# Mutating an antibody Fv against L-ectoine synthase

Target, L-ectoine synthase from Alphaproteobacteria: MIVRNLKDAAGTSRCVTSPSSKSVRLLLAEDGMGFTFNVTTLKPGVEVQMCYQHHLEAVYCMTGRGSIEDEATGTVHAIEAGTLYALDKHDAHVLRSDSALELVCIFNPALVGTETRDASGGYPLIENPIQQD

Starting Fv, with heavy (H:) and light (L:) chains each numbered sequentially: VH: EVQLVESGGGLVQPGGSLRLSCAASGFTSSFRRIHWVRQAPGKGLEWVASIYASSGHTYYADSVKGRFTISADTSKNTAYLQMNSLRAEDTAVYYCARKYFYGLDYWGQGTLVTVSS VL: DIQMTQSPSSLSASVGDRVTITCRASQRIIVDSLLAWYQQKPGKAPKLLIYSATTLQSGVPSRFSGSRSGTDFTLTISSLQPEDFATYYCQQYQSGAQNTFGQGTKVEIK

Here is the predicted structure of the unmutated complex.
Amino acid sequence: MIVRNLKDAAGTSRCVTSPSSKSVRLLLAEDGMGFTFNVTTLKPGVEVQMCYQHHLEAVYCMTGRGSIEDEATGTVHAIEAGTLYALDKHDAHVLRSDSALELVCIFNPALVGTETRDASGGYPLIENPIQQD
Amino acid sequence: EVQLVESGGGLVQPGGSLRLSCAASGFTSSFRRIHWVRQAPGKGLEWVASIYASSGHTYYADSVKGRFTISADTSKNTAYLQMNSLRAEDTAVYYCARKYFYGLDYWGQGTLVTVSS
Amino acid sequence: DIQMTQSPSSLSASVGDRVTITCRASQRIIVDSLLAWYQQKPGKAPKLLIYSATTLQSGVPSRFSGSRSGTDFTLTISSLQPEDFATYYCQQYQSGAQNTFGQGTKVEIK
């Protein structure tokens, strides 16, 4: 049984920050669940274009307002508390925070936690995750 | 300094072709959502085409579908508009603009295309 | 498709006047933030004034404001200045495939 608290994990290497966002990884590949579970916050006025070529992602909005744009159709969907969107086809998309957003993000397959974003704005697949320490 | 510079405008006969370029400088990864907007002499703004440069998805106004092709080379920070089968009603100043967040926040100076014999 | 009807097509006003320009959408815009206002001076490219219906772009004077009521979007200049002589356009962009400008409003200073 794994139990982690967001505040405790935020003080560790599971917390990754950028000028516009903070992501706290509550589950990673090393945890053996088969998926990653993040709590991610975006500052207001953030736009990110992303395509996760190697992972499926589901995103659930806990708080805030924004939009998700599907590039394949050009359709913009509103995001508010209770909204879920799922990138079931590795969809190229644009995420925007009209207010601060607090999101639960689930990735399959799981991230190892050392990835950096590639040119498509997504995470590369790490073929041989670190087997030892 | 952030800039967009259009080029490739000129005089062309009906049925002819032109290729417009939009070179961006001072931009980073945000040069990904590019629009072409035109303005006929004495008229309002008309959206022409848009591209999501990373994914390659493109969209066109009905008035130009099948005749115009938008493309981008993100490694060169340059967008293009290939215009074929030009008509007199295509005569306009052509602007390129970057879409960021919810607006076209940077515009080029425009390049004039004149379709006349 | 959403049509944007802009009114008036032109107006004349004195320096210091309050000016309002309206764009009406033919149907509700799904995300209210998908409306922008632009200023175009003669011989120049358009310039973004307001995005997300109400948010001023950086460097835009505070005399400009945007508001929304239902399908009506309003640009207000609280105290008209000589440099505000221009044509103003609204734009909706509900999706990357459907972009629509209003026909423009020419503001002339007496």

All structures and binding outcomes here were predicted by computer, and none was measured.

Trial 1. The H:F101Y variant was built from the starting design, the first baseline, and was predicted to bind about equally well. In CDR-H3, H:F101 had rested against target G45, V46, E47, R96 and S97, with its backbone hydrogen-bonded to E47 and R96. Tyrosine kept those bonds and added others to target D98 and the S97 backbone, but its packing narrowed to G45 and R96. The gains and losses may have cancelled, and the baseline stayed unchanged.

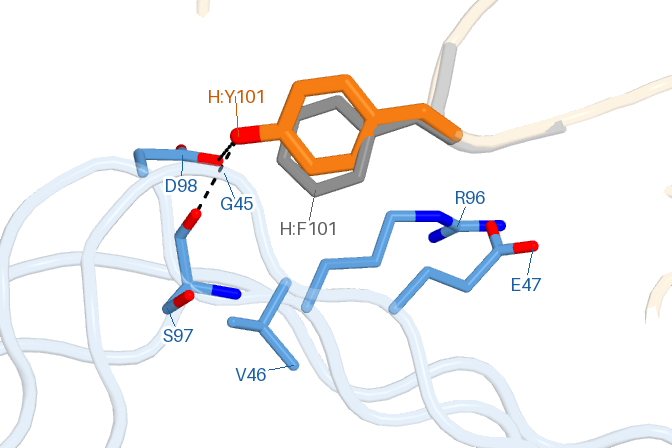
H:F101Y is shown with the old side chain in gray, the new one in orange, and target G45, V46, E47, R96, S97 and D98 in blue. Dashes in these pictures mark polar contacts in a single prediction; a bond that most other predictions lack is treated as absent in the text.

Trial 2. H:Y100D made the Fv bind far worse in the prediction. The H:Y100 ring, also in CDR-H3, had lain against target E47. The variant could not be placed reliably, so its contacts were unknown. Aspartate probably removed useful packing surface while bringing a negative charge toward a glutamate.

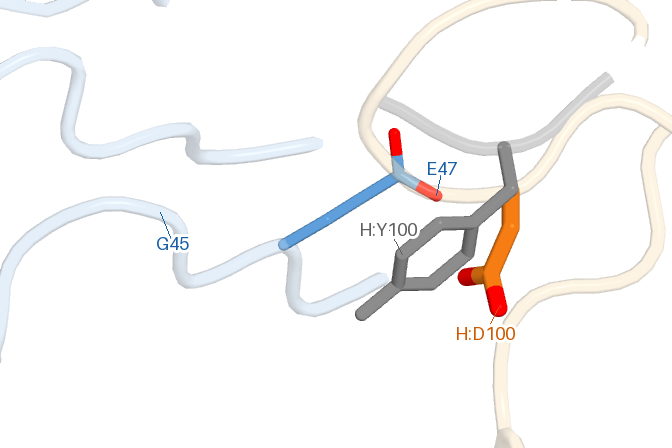
H:Y100D is overlaid on the earlier design's pose, near target G45 and E47.

Trial 3. For H:Y52R, the computed change in binding was a large decrease. In CDR-H2, H:Y52 had hydrogen-bonded to target E69 and packed against E69 and E71. Arginine might seem a natural partner for two glutamates, but no dependable pose emerged. A complementary charge apparently could not replace a rigid ring with a well-placed hydroxyl.

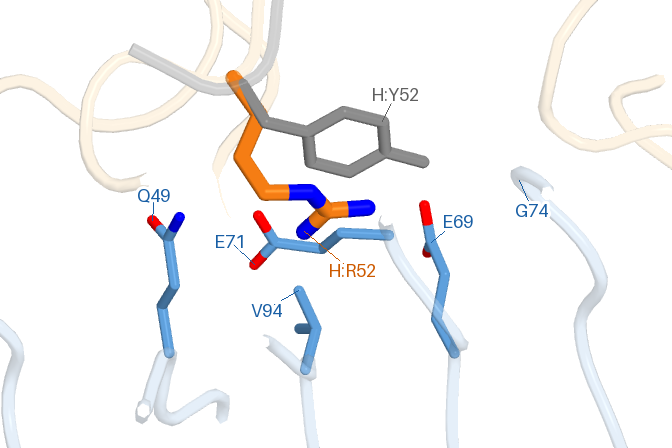
H:Y52R is overlaid on the earlier design's pose, with target Q49, E69, E71, G74 and V94.

Trial 4. H:Y100S + L:S33F gave much worse expected binding. Serine only grazed target E47, where the tyrosine had packed, and phenylalanine in CDR-L1 replaced a hydrogen bond to target D98 with nonpolar contact. The pose shifted: despite some new packing elsewhere, H:R32 left target Q49, and H:Y59 lost its bonds to the backbone of target A72 and T73. Either mutation could have been responsible, and neither was kept.

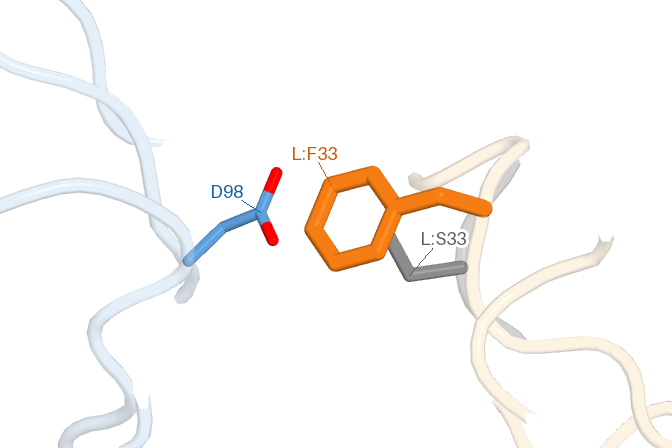
L:S33F is shown beside target D98.

Trial 5. With L:S95N, interaction with the target was predicted to be more favourable. In CDR-L3, serine had packed against target G74, whereas asparagine only brushed T73, G74 and T75. An amide offers extra hydrogen-bonding options near exposed backbone, but the modelled contacts did not explain the gain. This variant became the baseline.

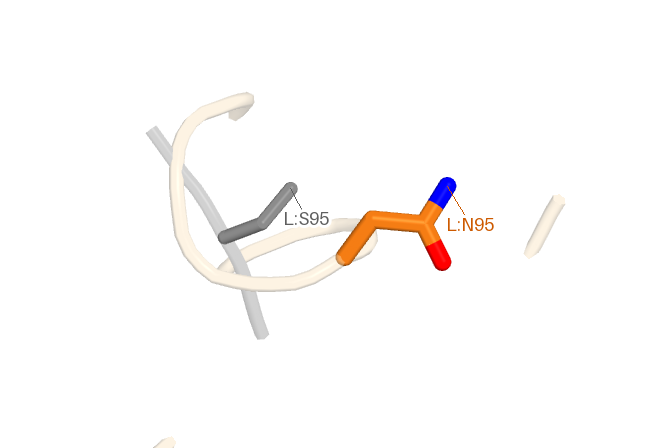
L:S95N is shown with the old binder overlaid on the new pose and no target residue near enough to draw.

Trial 6. The Fv bearing H:Y100R + H:F101Y fell far below the baseline in predicted binding. Arginine made only glancing contact with target E47, giving up the ring's packing without forming a salt bridge. H:Y101 again bonded to target D98 and the S97 backbone. Since H:F101Y had been neutral earlier, suspicion fell on the arginine, although this pair did not isolate it. Both were set aside.

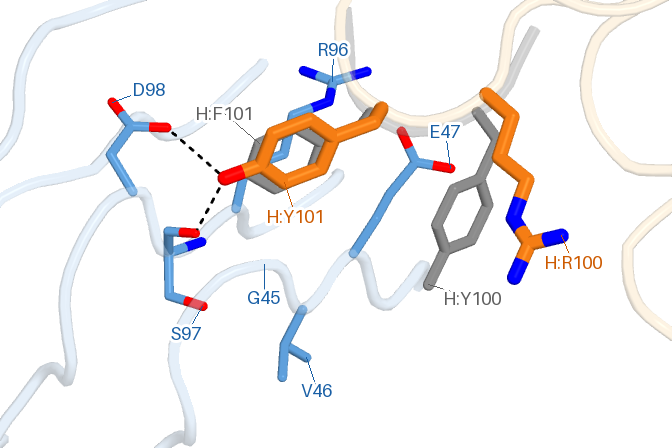
H:Y100R + H:F101Y is shown with target G45, V46, E47, R96, S97 and D98.

Trial 7. The H:F101Y + L:A97G variant was built from the baseline and was modelled as the stronger binder. H:Y101 added its bonds to target D98 and the S97 backbone while preserving the packing against G45, V46, R96 and S97. In CDR-L3, glycine skimmed target T73 and G74 just as alanine had, but L:Y93 gained a bond to the target G74 backbone and L:N95 settled against target T75. Glycine's flexibility may have helped the loop fit, though it was never tested alone, so the credit belonged to the pair. Both joined L:S95N in the baseline.

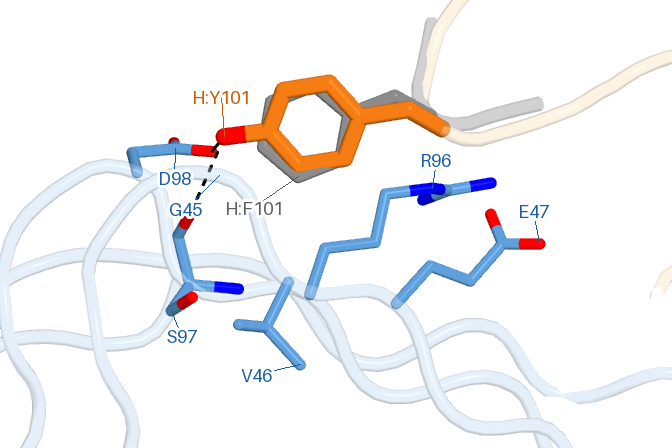
H:F101Y is shown among target G45, V46, E47, R96, S97 and D98.

Trial 8. H:Y100R alone made predicted binding far worse. Packing against target E47 again dwindled to a light touch, and neighbouring H:Y101 lost its hold on target S97 while gaining contacts with G45 and E47. Together with the aspartate and serine variants, this suggested that the position needed the tyrosine's shape more than a charge of either sign, perhaps partly to support the loop.

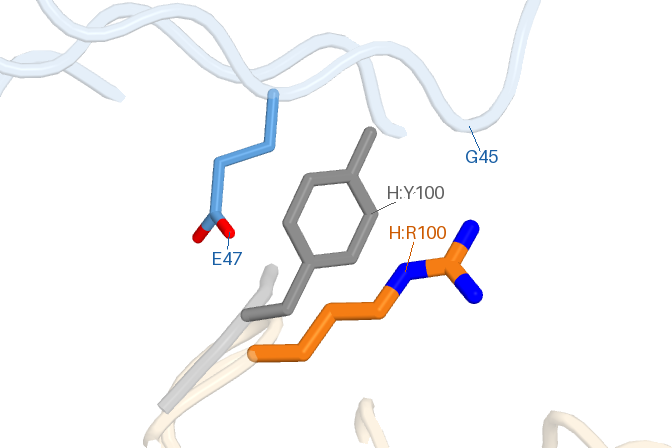
H:Y100R is shown near target G45 and E47.

Trial 9. For H:Y100R + H:Y102F, computed binding dropped sharply. Arginine once more scarcely reached target E47. In CDR-H3, H:Y102 had hydrogen-bonded to target S67 and D98 and packed against R96 and D98, and phenylalanine retained only the R96 contact. Because the arginine was already very costly alone, this trial could not reveal the price of the missing hydroxyl.

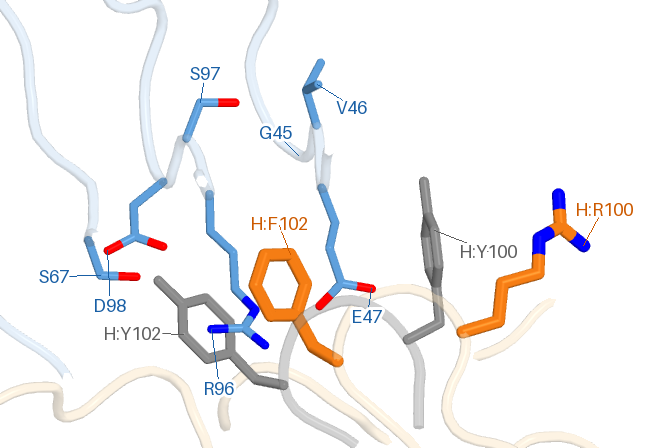
H:Y100R + H:Y102F is shown with target residues including E47, S67, R96 and D98.

Trial 10. H:H57Y + H:Y100R came out as much weaker in expected binding. In CDR-H2, tyrosine lay against target E71 and A72, as histidine had. Arginine again failed to pack against target E47, and H:Y101 lost its packing and backbone bond with target R96, along with its bond to S97. The known cost of H:Y100R could account for the result, leaving the effect of H:H57Y unresolved.

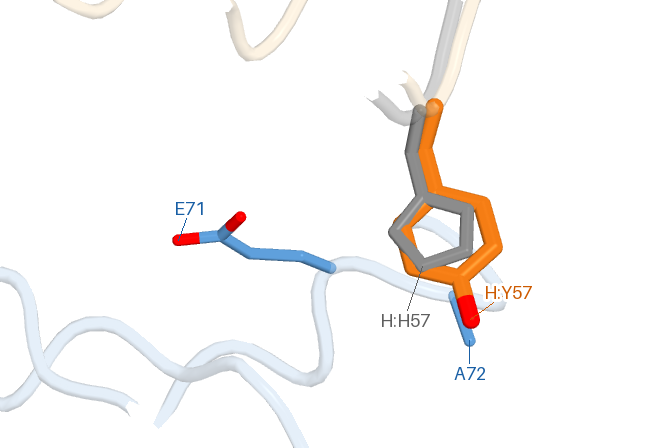
H:H57Y is shown beside target E71 and A72.

Trial 11. With H:Y102F alone, the modelled interaction was strongly disfavoured. The ring still met target R96 and now also V76, but the hydrogen bonds to S67 and D98 were gone. Farther away, H:R33 lost its salt bridge to target E69, and H:Y59 its bond to the target A72 backbone. One hydroxyl thus appeared both to satisfy a polar patch and to help hold the wider interface in position.

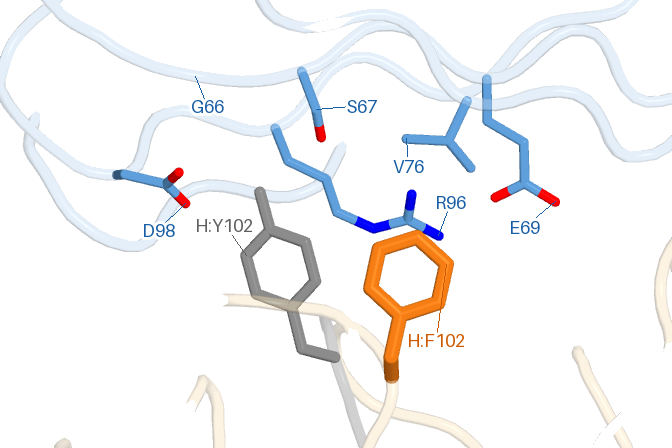
H:Y102F is shown with target G66, S67, E69, V76, R96 and D98.

Trial 12. The Fv bearing L:V31L was predicted to perform much like the baseline. Valine in CDR-L1 had made marginal contact with target V76, and the longer leucine packed against both V76 and A78. The nonpolar match was chemically reasonable, but the added contact brought no clear benefit, and valine stayed.

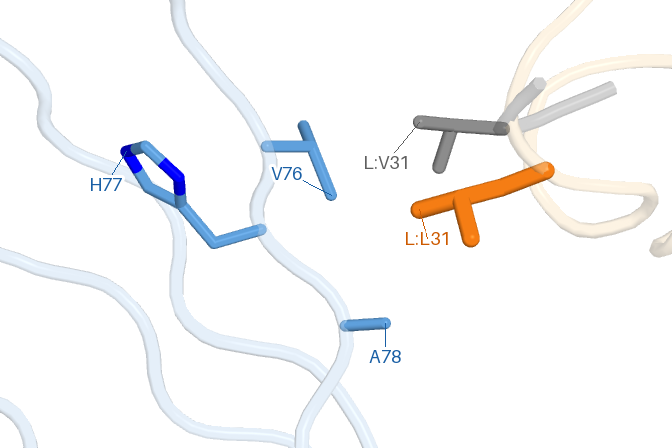
L:V31L is shown near target V76, H77 and A78.

Trial 13. The H:F31L variant, built from the same baseline, was the weaker binder in the prediction. Neither residue at this CDR-H1 position made persistent contact with the target, so direct contacts did not explain the decline. Nearby H:R33 did lose its packing against target V94, hinting that phenylalanine helped shape the loop. The mutation was dropped.

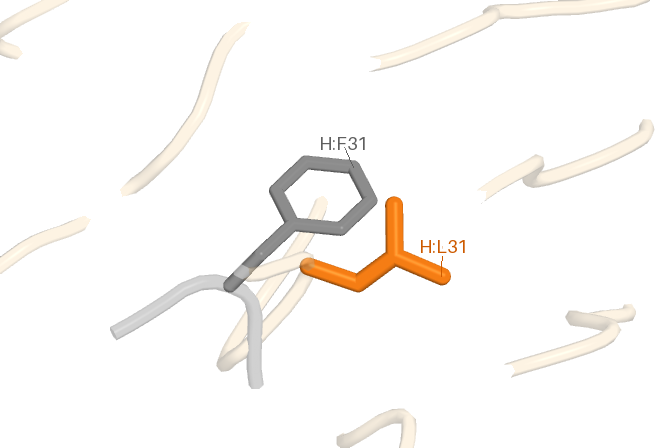
H:F31L is shown with no target residue close enough to draw.

Trial 14. H:H57Y + H:Y102F made computed binding far worse. H:Y57 kept the histidine's contacts with target E71 and A72, while H:F102 sat against target V76 and R96 without the bonds to S67 and D98. H:Y52 gained contacts with target V94 and R96, but H:Y59 lost its bonds to the backbone of target A72 and T73. The result resembled H:Y102F alone, with no evident rescue by H:H57Y.

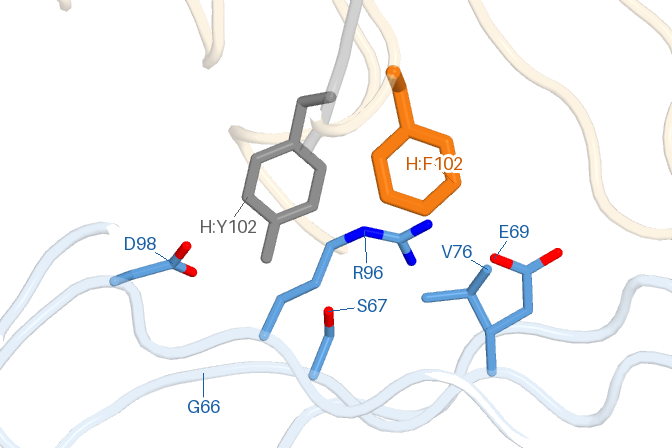
H:Y102F is shown amid target G66, S67, E69, V76, R96 and D98.

The best design was the baseline set in trial 7, carrying H:F101Y + L:S95N + L:A97G. It was predicted to bind far better than the starting Fv, and its interface was modelled with confidence.

Final sequence: VH: EVQLVESGGGLVQPGGSLRLSCAASGFTSSFRRIHWVRQAPGKGLEWVASIYASSGHTYYADSVKGRFTISADTSKNTAYLQMNSLRAEDTAVYYCARKYYYGLDYWGQGTLVTVSS VL: DIQMTQSPSSLSASVGDRVTITCRASQRIIVDSLLAWYQQKPGKAPKLLIYSATTLQSGVPSRFSGSRSGTDFTLTISSLQPEDFATYYCQQYQNGGQNTFGQGTKVEIK

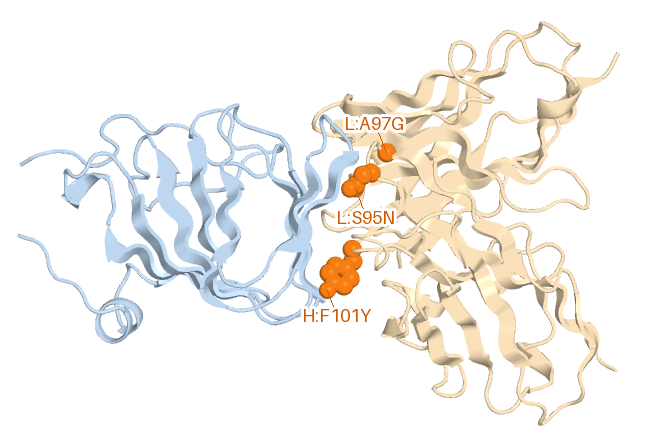
The final complex is shown with the target in pale blue, the binder in pale orange, and the side chains changed by H:F101Y + L:S95N + L:A97G as orange spheres.

Against this target, the predictions favoured three consecutive tyrosines in CDR-H3. H:Y100 supplied a ring against target E47, and H:Y102 supplied a hydroxyl for target S67 and D98. Between them, H:Y101 bonded through its backbone to target E47 and R96 and also reached S97 and D98, although phenylalanine had served about equally well in the starting design.

Around that core, the favoured design met the target's glutamates with hydrogen-bond donors and a positive charge. H:R33 formed salt bridges to target E47 and E69, H:Y52 bonded to target E69, and H:S55 to target E71. H:Y59 bonded to the target backbone from E71 to G74. Of these, only H:Y52 was tested by mutation. In CDR-L3, the predictions preferred the amide of L:N95 and, alongside H:Y101, the small L:G97. In the final model, L:Y93 and L:G96 bonded to the backbone of target G74, and L:N95 to that of target V76.

The predictions argued against exchanging H:Y52 or H:Y100 for arginine merely because glutamates lay nearby, shrinking H:Y100 to a small polar residue, or removing the H:Y102 hydroxyl. They also favoured keeping the aromatic H:F31, even though it had no lasting contact with the target, and gave no clear reward for extra bulk at L:V31.